# Nanobody substitutions against a Frigidibacter general stress protein

The nanobody covers a surface made largely of loops, with contributions from helices and strands, on a Frigidibacter general stress protein containing an FMN-binding split barrel domain. The patch mixes acidic side chains with arginines, glutamines, prolines and a tryptophan. All structures and binding effects described here are computed rather than measured.

Target sequence: MSLRQNLRDDPKATLFAAMGDTRSGMLGIEGSGQHLQPMTHYPDIEKGEIWFLSSRQTDLVRAIGQGARAHFVFINQDHDLHACMAGAIIQIYDDAKIDEIWSPVAAAWFPEGRQDPDLIALRLTLQEASIWASTESSVRFGIEILRSNISEDHQPDVGDHIIFEFNS

Starting nanobody: QVQLQESGGGLVQAGGSLRLSCAASGTISIIGRIGWYRQAPGKERELVAGIYDDGSTFYADSVKSRFTISRDNAKNTVYLQMNSLKPEDTAVYYCAARSKYIVGLFYWGQGTQVTVSS

Here is the predicted structure of the unmutated complex.
């Protein structure tokens, strides 16, 4: 079953499945003037949330303050799905959630360990997503562009765009 | 990009005081926190006090009320005032700066020995 068909059928499930497979995303705080930065994401499909671990001394966490609007950009492993998600982000010390997502990979970023006084979780509650899905094959993509260039009547079939709103 | 120079360590009798200094140079604007760490022989390194770029502070329970961290922004220097010293405070004390841009990026000083005799 194709990515584009899965996205049409269930955009939320397709997006969250892709985010579960690949840890490749960039987080930015709206209005901060900061560049987006890479963050390891921990999605929660049931609550429509994405969680992150960060530290309070960073300019990212300072820009969040008591709460902000954020964007999270995601590109899957095969580079045929691109998404920009938007929502409300807060910083919170949630012992249970931090324990749930704490791992050897997380520990590498926190040399002071689980008790690092700077350690803080970020919770992004998603409000909307803009999702682009392209053809599954670089060969098919090339064929579609070539056919468009040769045939004046041919429009390339290279992808879909969906805007999806979260109900929370 | 950031260099740290500690000073003020030495030998002191129990109950005495020392003030450690940490002079920072280089690209100061990338520092989100400066902290004091200590490591006693055979022990893990521990953070004992920290001061953030907004001026807020942190202390480990073992040194709370006895140690005070402060900063002189004009000199780019952080101080650790250590009062009521105990033999268990004996350690090499390190100053470290933590980047405000990269969670795991630290800049370390060379350390200064503090020895508290009974």
């Amino acid at each position: 079953m194709s990515l584009r068909q899965n996205l049409r059928d269930d955009p939320k499930a397709t997006l969250f499945a892709a985010m579960g497979d690949t840890r490749s995303g960039m987080l930015g705080i709206e209005g901060s003037g900061q560049h987006l930065q890479p963050m390891t994401h921990y999605p929660d499909i049931e609550k429509g949330e994405i969680w992150f671990l960060s530290s309070r001394q960073t300019d990212l966490v300072r820009a969040i303050g008591q709460g902000a609007r954020a964007h999270f950009v995601f590109i899957n492993q095969d580079h045929d799905l691109h998404a920009c998600m938007a929502g409300a982000i807060i910083q919170i010390y949630d012992d249970a959630k931090i324990d749930e997502i704490w791992s050897p990979v997380a520990a590498a970023w926190f040399p002071e360990g689980r008790q690092d006084p700077d350690l803080i979780a970020l919770r992004l509650t998603l409000q909307e997503a803009s999702i682009w899905a392209s053809t599954e094959s670089s060969v098919r993509f090339g064929i579609e562009i070539l056919r468009s260039n040769i045939s004046e009547d041919h429009q390339p079939d290279v992808g879909d765009h969906i805007i999806f709103e979260f109900n929370s | 990009q950031v260099q740290l120079q500690e000073s003020g360590g030495g030998l002191v009798q129990a109950g005495g005081s020392l003030r450690l200094s940490c002079a920072a140079s280089g690209t100061i604007s990338i520092i989100g926190r400066i902290g004091w760490y200590r490591q006693a022989p055979g022990k893990e390194r521990e953070l004992v006090a920290g001061i953030y770029d907004d001026g807020s502070t942190f202390y480990a329970d073992s040194v709370k009320s006895r140690f005070t961290i402060s900063r002189d922004n004009a000199k780019n220097t952080v101080y650790l005032q250590m009062n009521s010293l105990k033999p268990e405070d004996t350690a090499v004390y390190y100053c470290a700066a933590r980047s405000k841009y990269i969670v795991g990026l630290f800049y370390w000083g060379q350390g200064t020995q503090v020895t508290v005799s009974s």

Numbering is sequential along each chain and follows no antibody scheme. Each candidate is made from the best design so far, called the parent, and compared with it.

## R98K, V103I and G104P

Together, the CDR3 substitutions R98K, V103I and G104P are predicted to boost binding. Like the arginine it replaces, binder K98 lies against target Q57 and forms salt bridges with E112, D116 and D118, so positive charge still faces this acidic loop. Binder V103 rests on target S55, W109 and F110, whereas I103 keeps only W109. Position 104 goes from grazing target W109 and P111 to grazing Q57.

Nearby, binder I102 gains packing against target Q37 and P38, and binder K100 takes over from Y101 against target D59. Proline restricts the backbone and may favor this arrangement of CDR3, but no substitution can be credited alone. All three are carried forward.

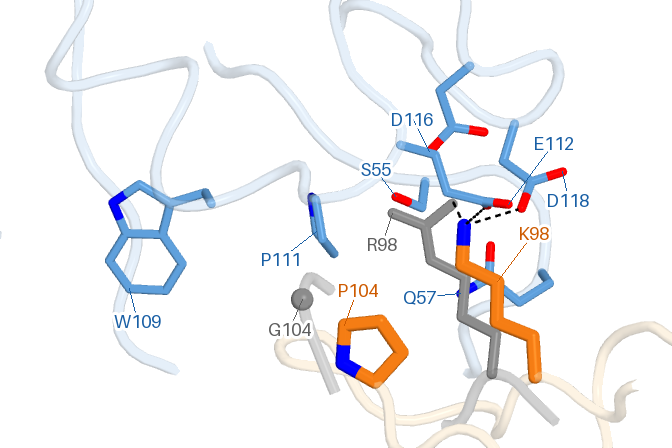
R98K and G104P, with old side chains in gray, new ones in orange, and target residues including Q57, W109, E112, D116 and D118 in blue. Dashes in these pictures mark polar contacts in a single prediction; the description keeps to bonds found in a majority of the models.

## R33V and D53R

With R33V and D53R, predicted binding is far weaker. In the parent, R33 of CDR1 forms salt bridges with target E112 and D118, and D53 of CDR2 pairs with target R62. The candidate has no reliable placement on the target, so its contacts are unknown. Lost charge complementarity is a likely cause, since valine cannot pair with an acid and the new arginine would face another arginine. The parent is kept.

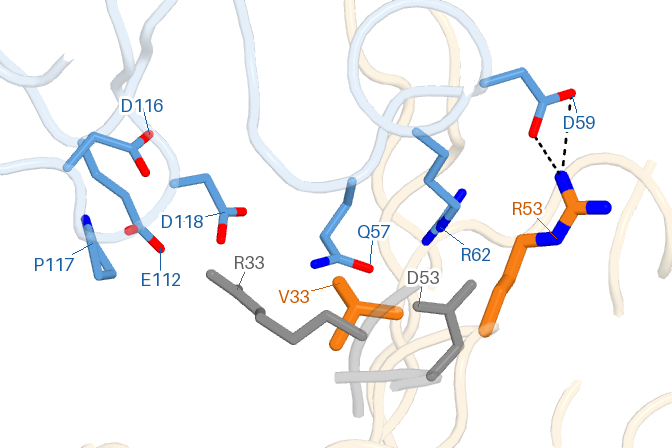
R33V and D53R near target R62, E112, D116 and D118.

## G32N and F106H

The pair G32N and F106H is computed to be strongly unfavorable. Binder G32 in CDR1 only brushes target Q57, while F106 in CDR3 rests against target P111 and E112. No dependable complex emerges after the change. Asparagine may fit poorly where glycine sits, or the smaller, more polar histidine may cover the proline less well. Neither is retained.

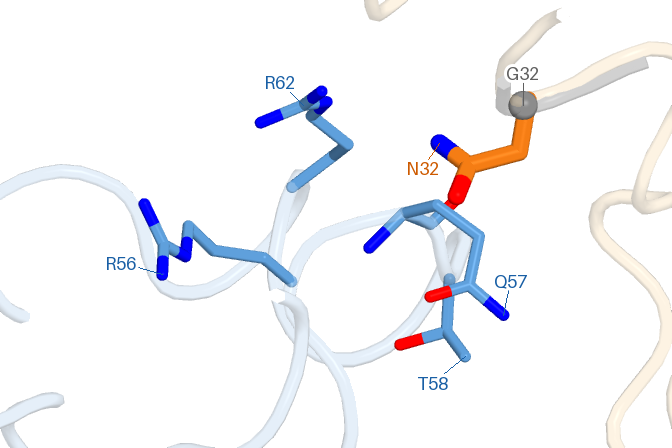
G32N overlaid on the parent's pose, beside target R56, Q57, T58 and R62.

## Y52L, D54E and K98L

Combining Y52L, D54E and K98L is predicted to destabilize the complex greatly. In the parent's CDR2, Y52 lies against target Q57 and D118 and hydrogen-bonds to the latter, while binder D54 forms a salt bridge with target R62. The candidate's position is uncertain. Glutamate preserves the charge at 54, but leucine at 98 cannot make the lysine's salt bridges to the acidic loop, which is plausibly the larger cost. The parent stays.

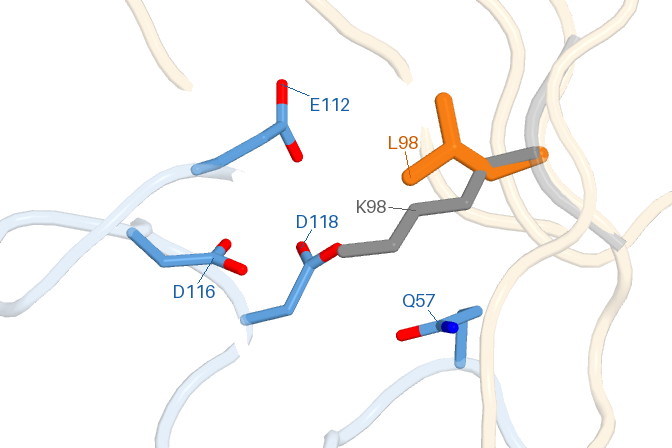
K98L superimposed on the parent's pose, with target Q57, E112, D116 and D118.

## G32Q, Y52D and D54Y

The candidate carrying G32Q, Y52D and D54Y is predicted to bind much worse. It cannot be placed with confidence, leaving only the parent's contacts as a guide. Aspartate at binder position 52 would bring a negative charge near target D118, tyrosine at 54 gives up the salt bridge to target R62, and glutamine at 32 adds bulk near target Q57. Any of these could contribute, and all are dropped.

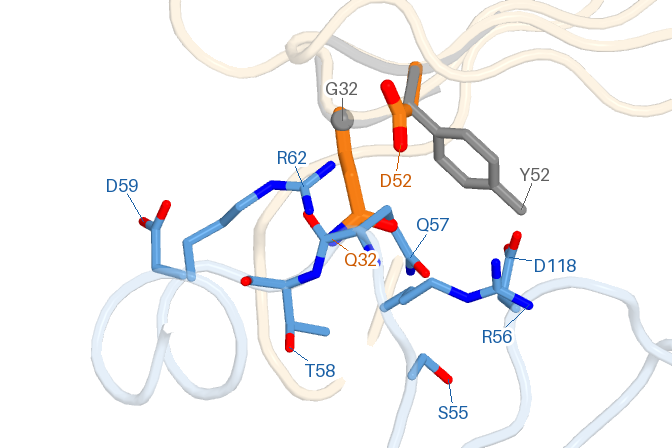
Y52D and G32Q laid onto the parent's pose, near target R56, Q57, R62 and D118.

## S99L and F106Y

The pair S99L and F106Y is computed to be favorable. Binder L99 keeps the serine's hydrogen bond to target Q57, which comes from the backbone and needs no polar side chain. Binder Y106 still rests on target P111 but lacks the phenylalanine's packing against E112.

Elsewhere, binder P104 settles against target W109, a pairing that suits proline and an aromatic ring. However, binder R33 and K98 lose their salt bridges to target E112, and binder I102 loses its packing against target T58. These mixed changes do not clearly explain the gain. This candidate becomes the parent.

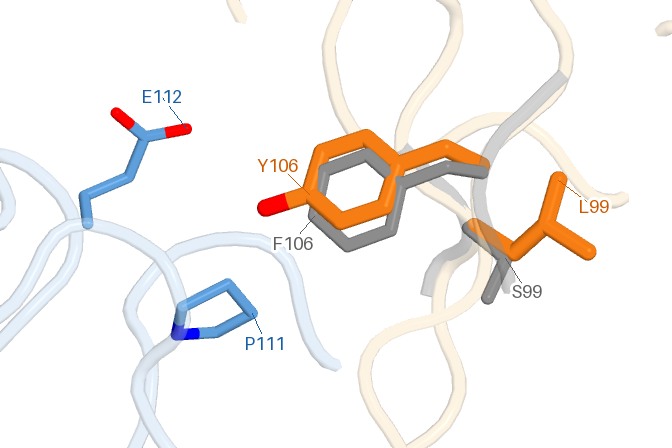
F106Y and S99L with target P111 and E112.

## I34V, K98R and L99T

Introducing I34V, K98R and L99T is predicted to diminish binding sharply. In the parent, I34 has no steady contact with the target, K98 pairs with target D116 and D118, and the L99 backbone bonds to target Q57. The candidate yields no trustworthy arrangement, and the contacts offer little explanation, since both the charge and the backbone remain. An altered loop shape is one possibility. The parent is unchanged.

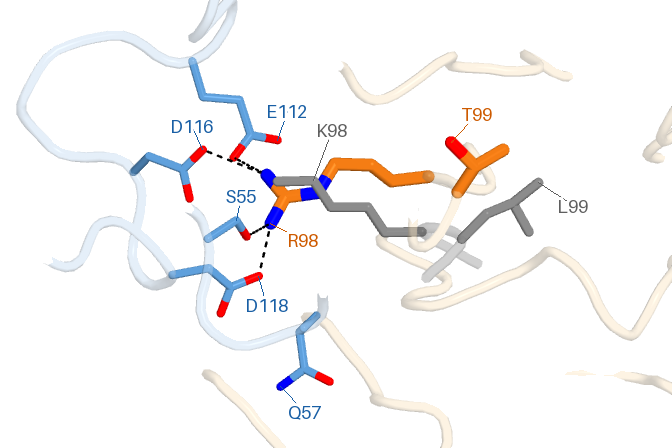
K98R and L99T beside target S55, Q57, E112, D116 and D118.

## Y52L and I102L

Predicted binding is about the same with Y52L and I102L. Binder L52 still lies against target R56 and Q57 but loses the tyrosine's packing and hydrogen bond with D118. Binder residue 102 shifts from target Q37 and P38 to target S54 and W109. The hydrogen bond thus appears dispensable here, although the new packing may be offsetting its loss. Neither substitution is adopted.

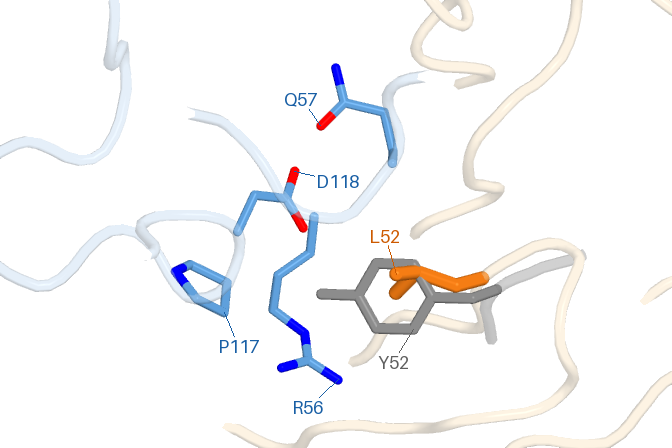
Y52L among target R56, Q57, P117 and D118.

## Y101R and P104N

Y101R with P104N is computed to be roughly neutral. Where binder Y101 only skims target Q57 and T58, R101 hydrogen-bonds to target Q37 and rests against D59. Binder N104 sits against target W109 and P111, as the proline does. Packing also appears between binder R33, Y37 and I103 and target Q57, E112 and S55, respectively. The added contacts bring no clear predicted benefit, perhaps because burying polar groups costs them their interactions with water. The parent is retained.

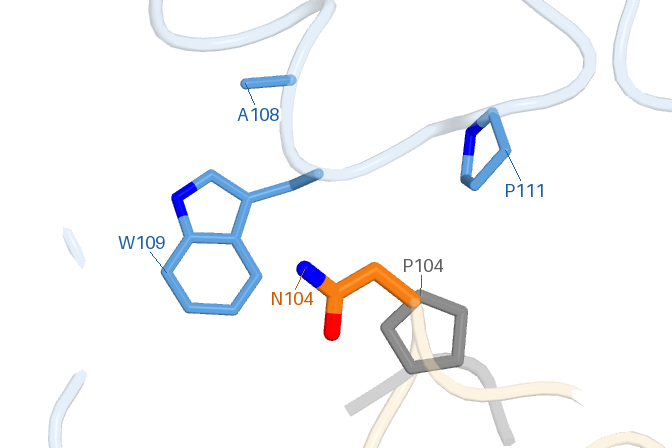
P104N next to target A108, W109 and P111.

## D53F, S56R and Y106F

A nanobody with D53F, S56R and Y106F is predicted to bind far worse, and its placement is unresolved. Phenylalanine at binder position 53 cannot keep the salt bridge to target R62. Binder S56 lightly touches target R56, so an arginine there could be repelled. Y106F restores a residue that covers target P111 in earlier parents, making the CDR2 changes the likelier cause. The candidate is set aside.

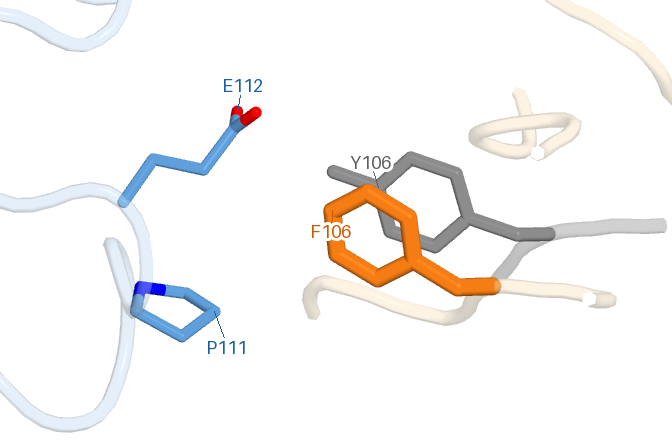
Y106F alongside target P111 and E112.

## Y52L, K98R and Y101F

Y52L, K98R and Y101F together are predicted to destabilize the complex severely. Binder L52 retains packing only against target R56, losing the tyrosine's contacts with Q57 and D118. Binder R98 keeps the lysine's contacts and adds a hydrogen bond to the backbone of target W109, while binder F101 remains as peripheral as the tyrosine.

The reduced contact at 52 may matter, although Y52L is tolerated alongside I102L. Both candidates that restore R98 fare badly, hinting that the altered CDR3 prefers lysine, but neither isolates that change. The parent stands.

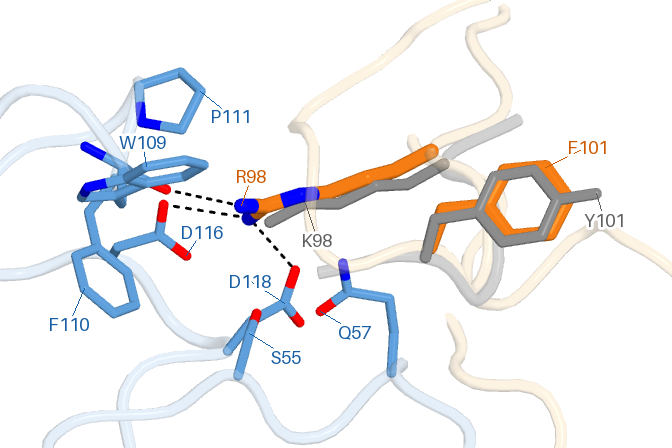
K98R and Y101F with target residues including Q57, W109, D116 and D118.

## R33K and K98T

Predicted binding is much weaker after R33K and K98T. In the parent, R33 pairs with target D118, and K98 with target D116 and D118. No reliable complex is obtained for the candidate. Threonine removes one positive charge, and lysine presents the other with less reach and fewer hydrogen-bond donors than arginine, so the match to the acidic loop probably suffers. Both are discarded.

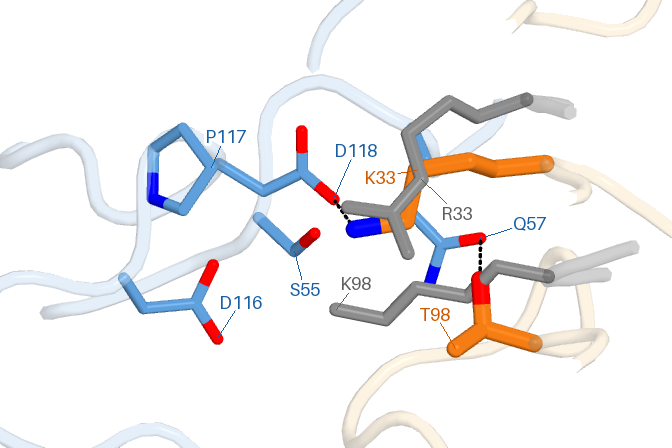
R33K and K98T near target Q57, D116, P117 and D118.

## Y52E and Y106T

The combination of Y52E and Y106T is computed to be highly unfavorable. It removes the binder's aromatic rings from target R56, Q57 and D118 at one position and from target P111 at the other, and the resulting geometry is uncertain. Lost packing and repulsion between binder E52 and target D118 are both plausible causes. The parent remains.

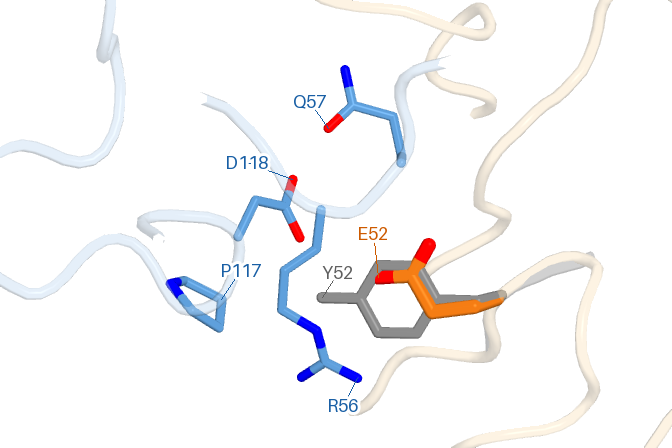
Y52E overlaid on the parent's pose, with target R56, Q57, P117 and D118.

## Y52F and F58G

Y52F and F58G are predicted to diminish binding greatly, and no dependable contacts can be assigned. Binder F52 lacks the hydroxyl that bonds to target D118, and binder G58 has no side chain to replace the ring lying on target P117. Because that hydrogen bond is lost without evident cost in the Y52L and I102L candidate, uncovering P117 seems the likelier problem. Neither change is kept.

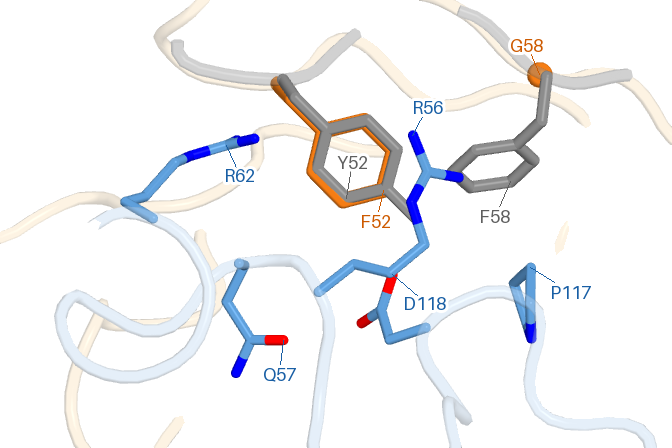
Y52F and F58G beside target R56, Q57, R62, P117 and D118.

## F58R and I102T

With F58R and I102T, the nanobody is predicted to bind much worse. The parent's F58 covers target P117, and its I102 lies against target Q37 and P38. The candidate finds no convincing position on the target. Each substitution puts a more polar side chain where a hydrophobic one meets a proline, which may spoil the packing at either site. The parent is kept.

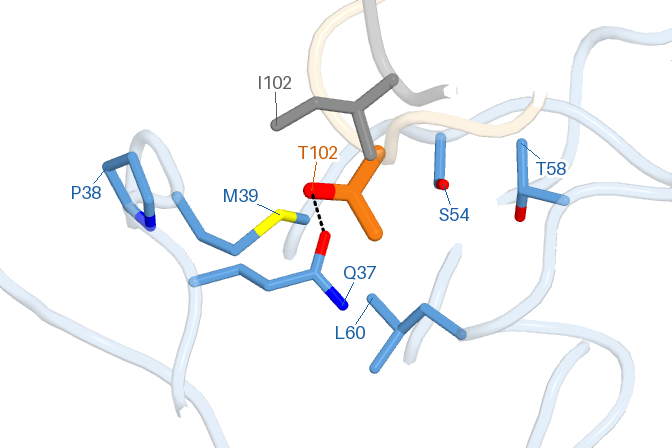
I102T near target Q37, P38, S54 and T58.

## Y52W and L105T

Y52W and L105T are predicted to stabilize the complex. Binder W52 keeps the tyrosine's packing against target R56, Q57 and D118, still hydrogen-bonds to D118, and also reaches P117. The indole offers a broader surface while retaining a hydrogen-bond donor.

Binder R33 gains salt bridges to target E112 and D116 while losing its packing against D118, and framework Y37 gains packing against target E112. Neither leucine nor threonine at 105 makes steady target contact, so W52 is the more visible explanation, though an indirect effect of T105 cannot be excluded. Both are carried forward.

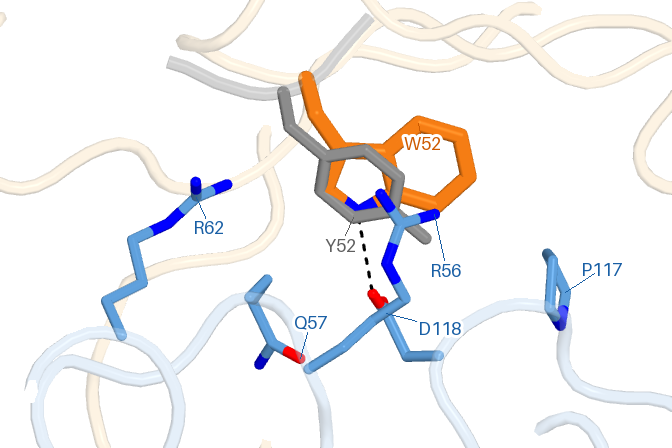
Y52W among target R56, Q57, R62, P117 and D118.

## The final design

The best design carries Y52W, R98K, S99L, V103I, G104P, L105T and F106Y. Its complex is modelled with confidence, and its predicted binding is far stronger than that of the starting nanobody.

Final sequence: QVQLQESGGGLVQAGGSLRLSCAASGTISIIGRIGWYRQAPGKERELVAGIWDDGSTFYADSVKSRFTISRDNAKNTVYLQMNSLKPEDTAVYYCAAKLKYIIPTYYWGQGTQVTVSS

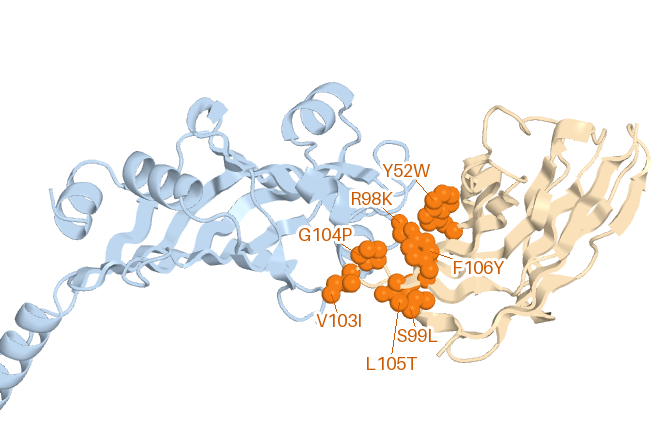
The final complex, with the target in pale blue, the binder in pale orange and the side chains that differ from the start as orange spheres.

## What this target wants from a binder

The predictions favor matching charge region by region. In the final model, binder R33 and K98 face the acidic loop of target E112, D116 and D118, while binder D53 pairs with target R62 and binder S56 hydrogen-bonds to target R56.

Around those charges, they favor aromatic and hydrophobic side chains. Binder W52 spans target R56, Q57, P117 and D118, with binder L47 and F58 also covering P117. Binder Y37 and Y106 lie against and hydrogen-bond to target E112. In CDR3, I102 meets target Q37, P38 and T58, P104 meets target W109 and P111, and the backbone at 99 and 100 bonds to target Q57 and D59. Binder positions 101 and 104 appear to allow some variety, and 102 may accept leucine.

The predictions argue against removing positive charge at binder positions 33 and 98, replacing the acid at 53, placing an acid at 52, or giving up hydrophobic bulk at 58, 102 and 106. Every candidate combines substitutions, so these preferences for individual positions remain inferences.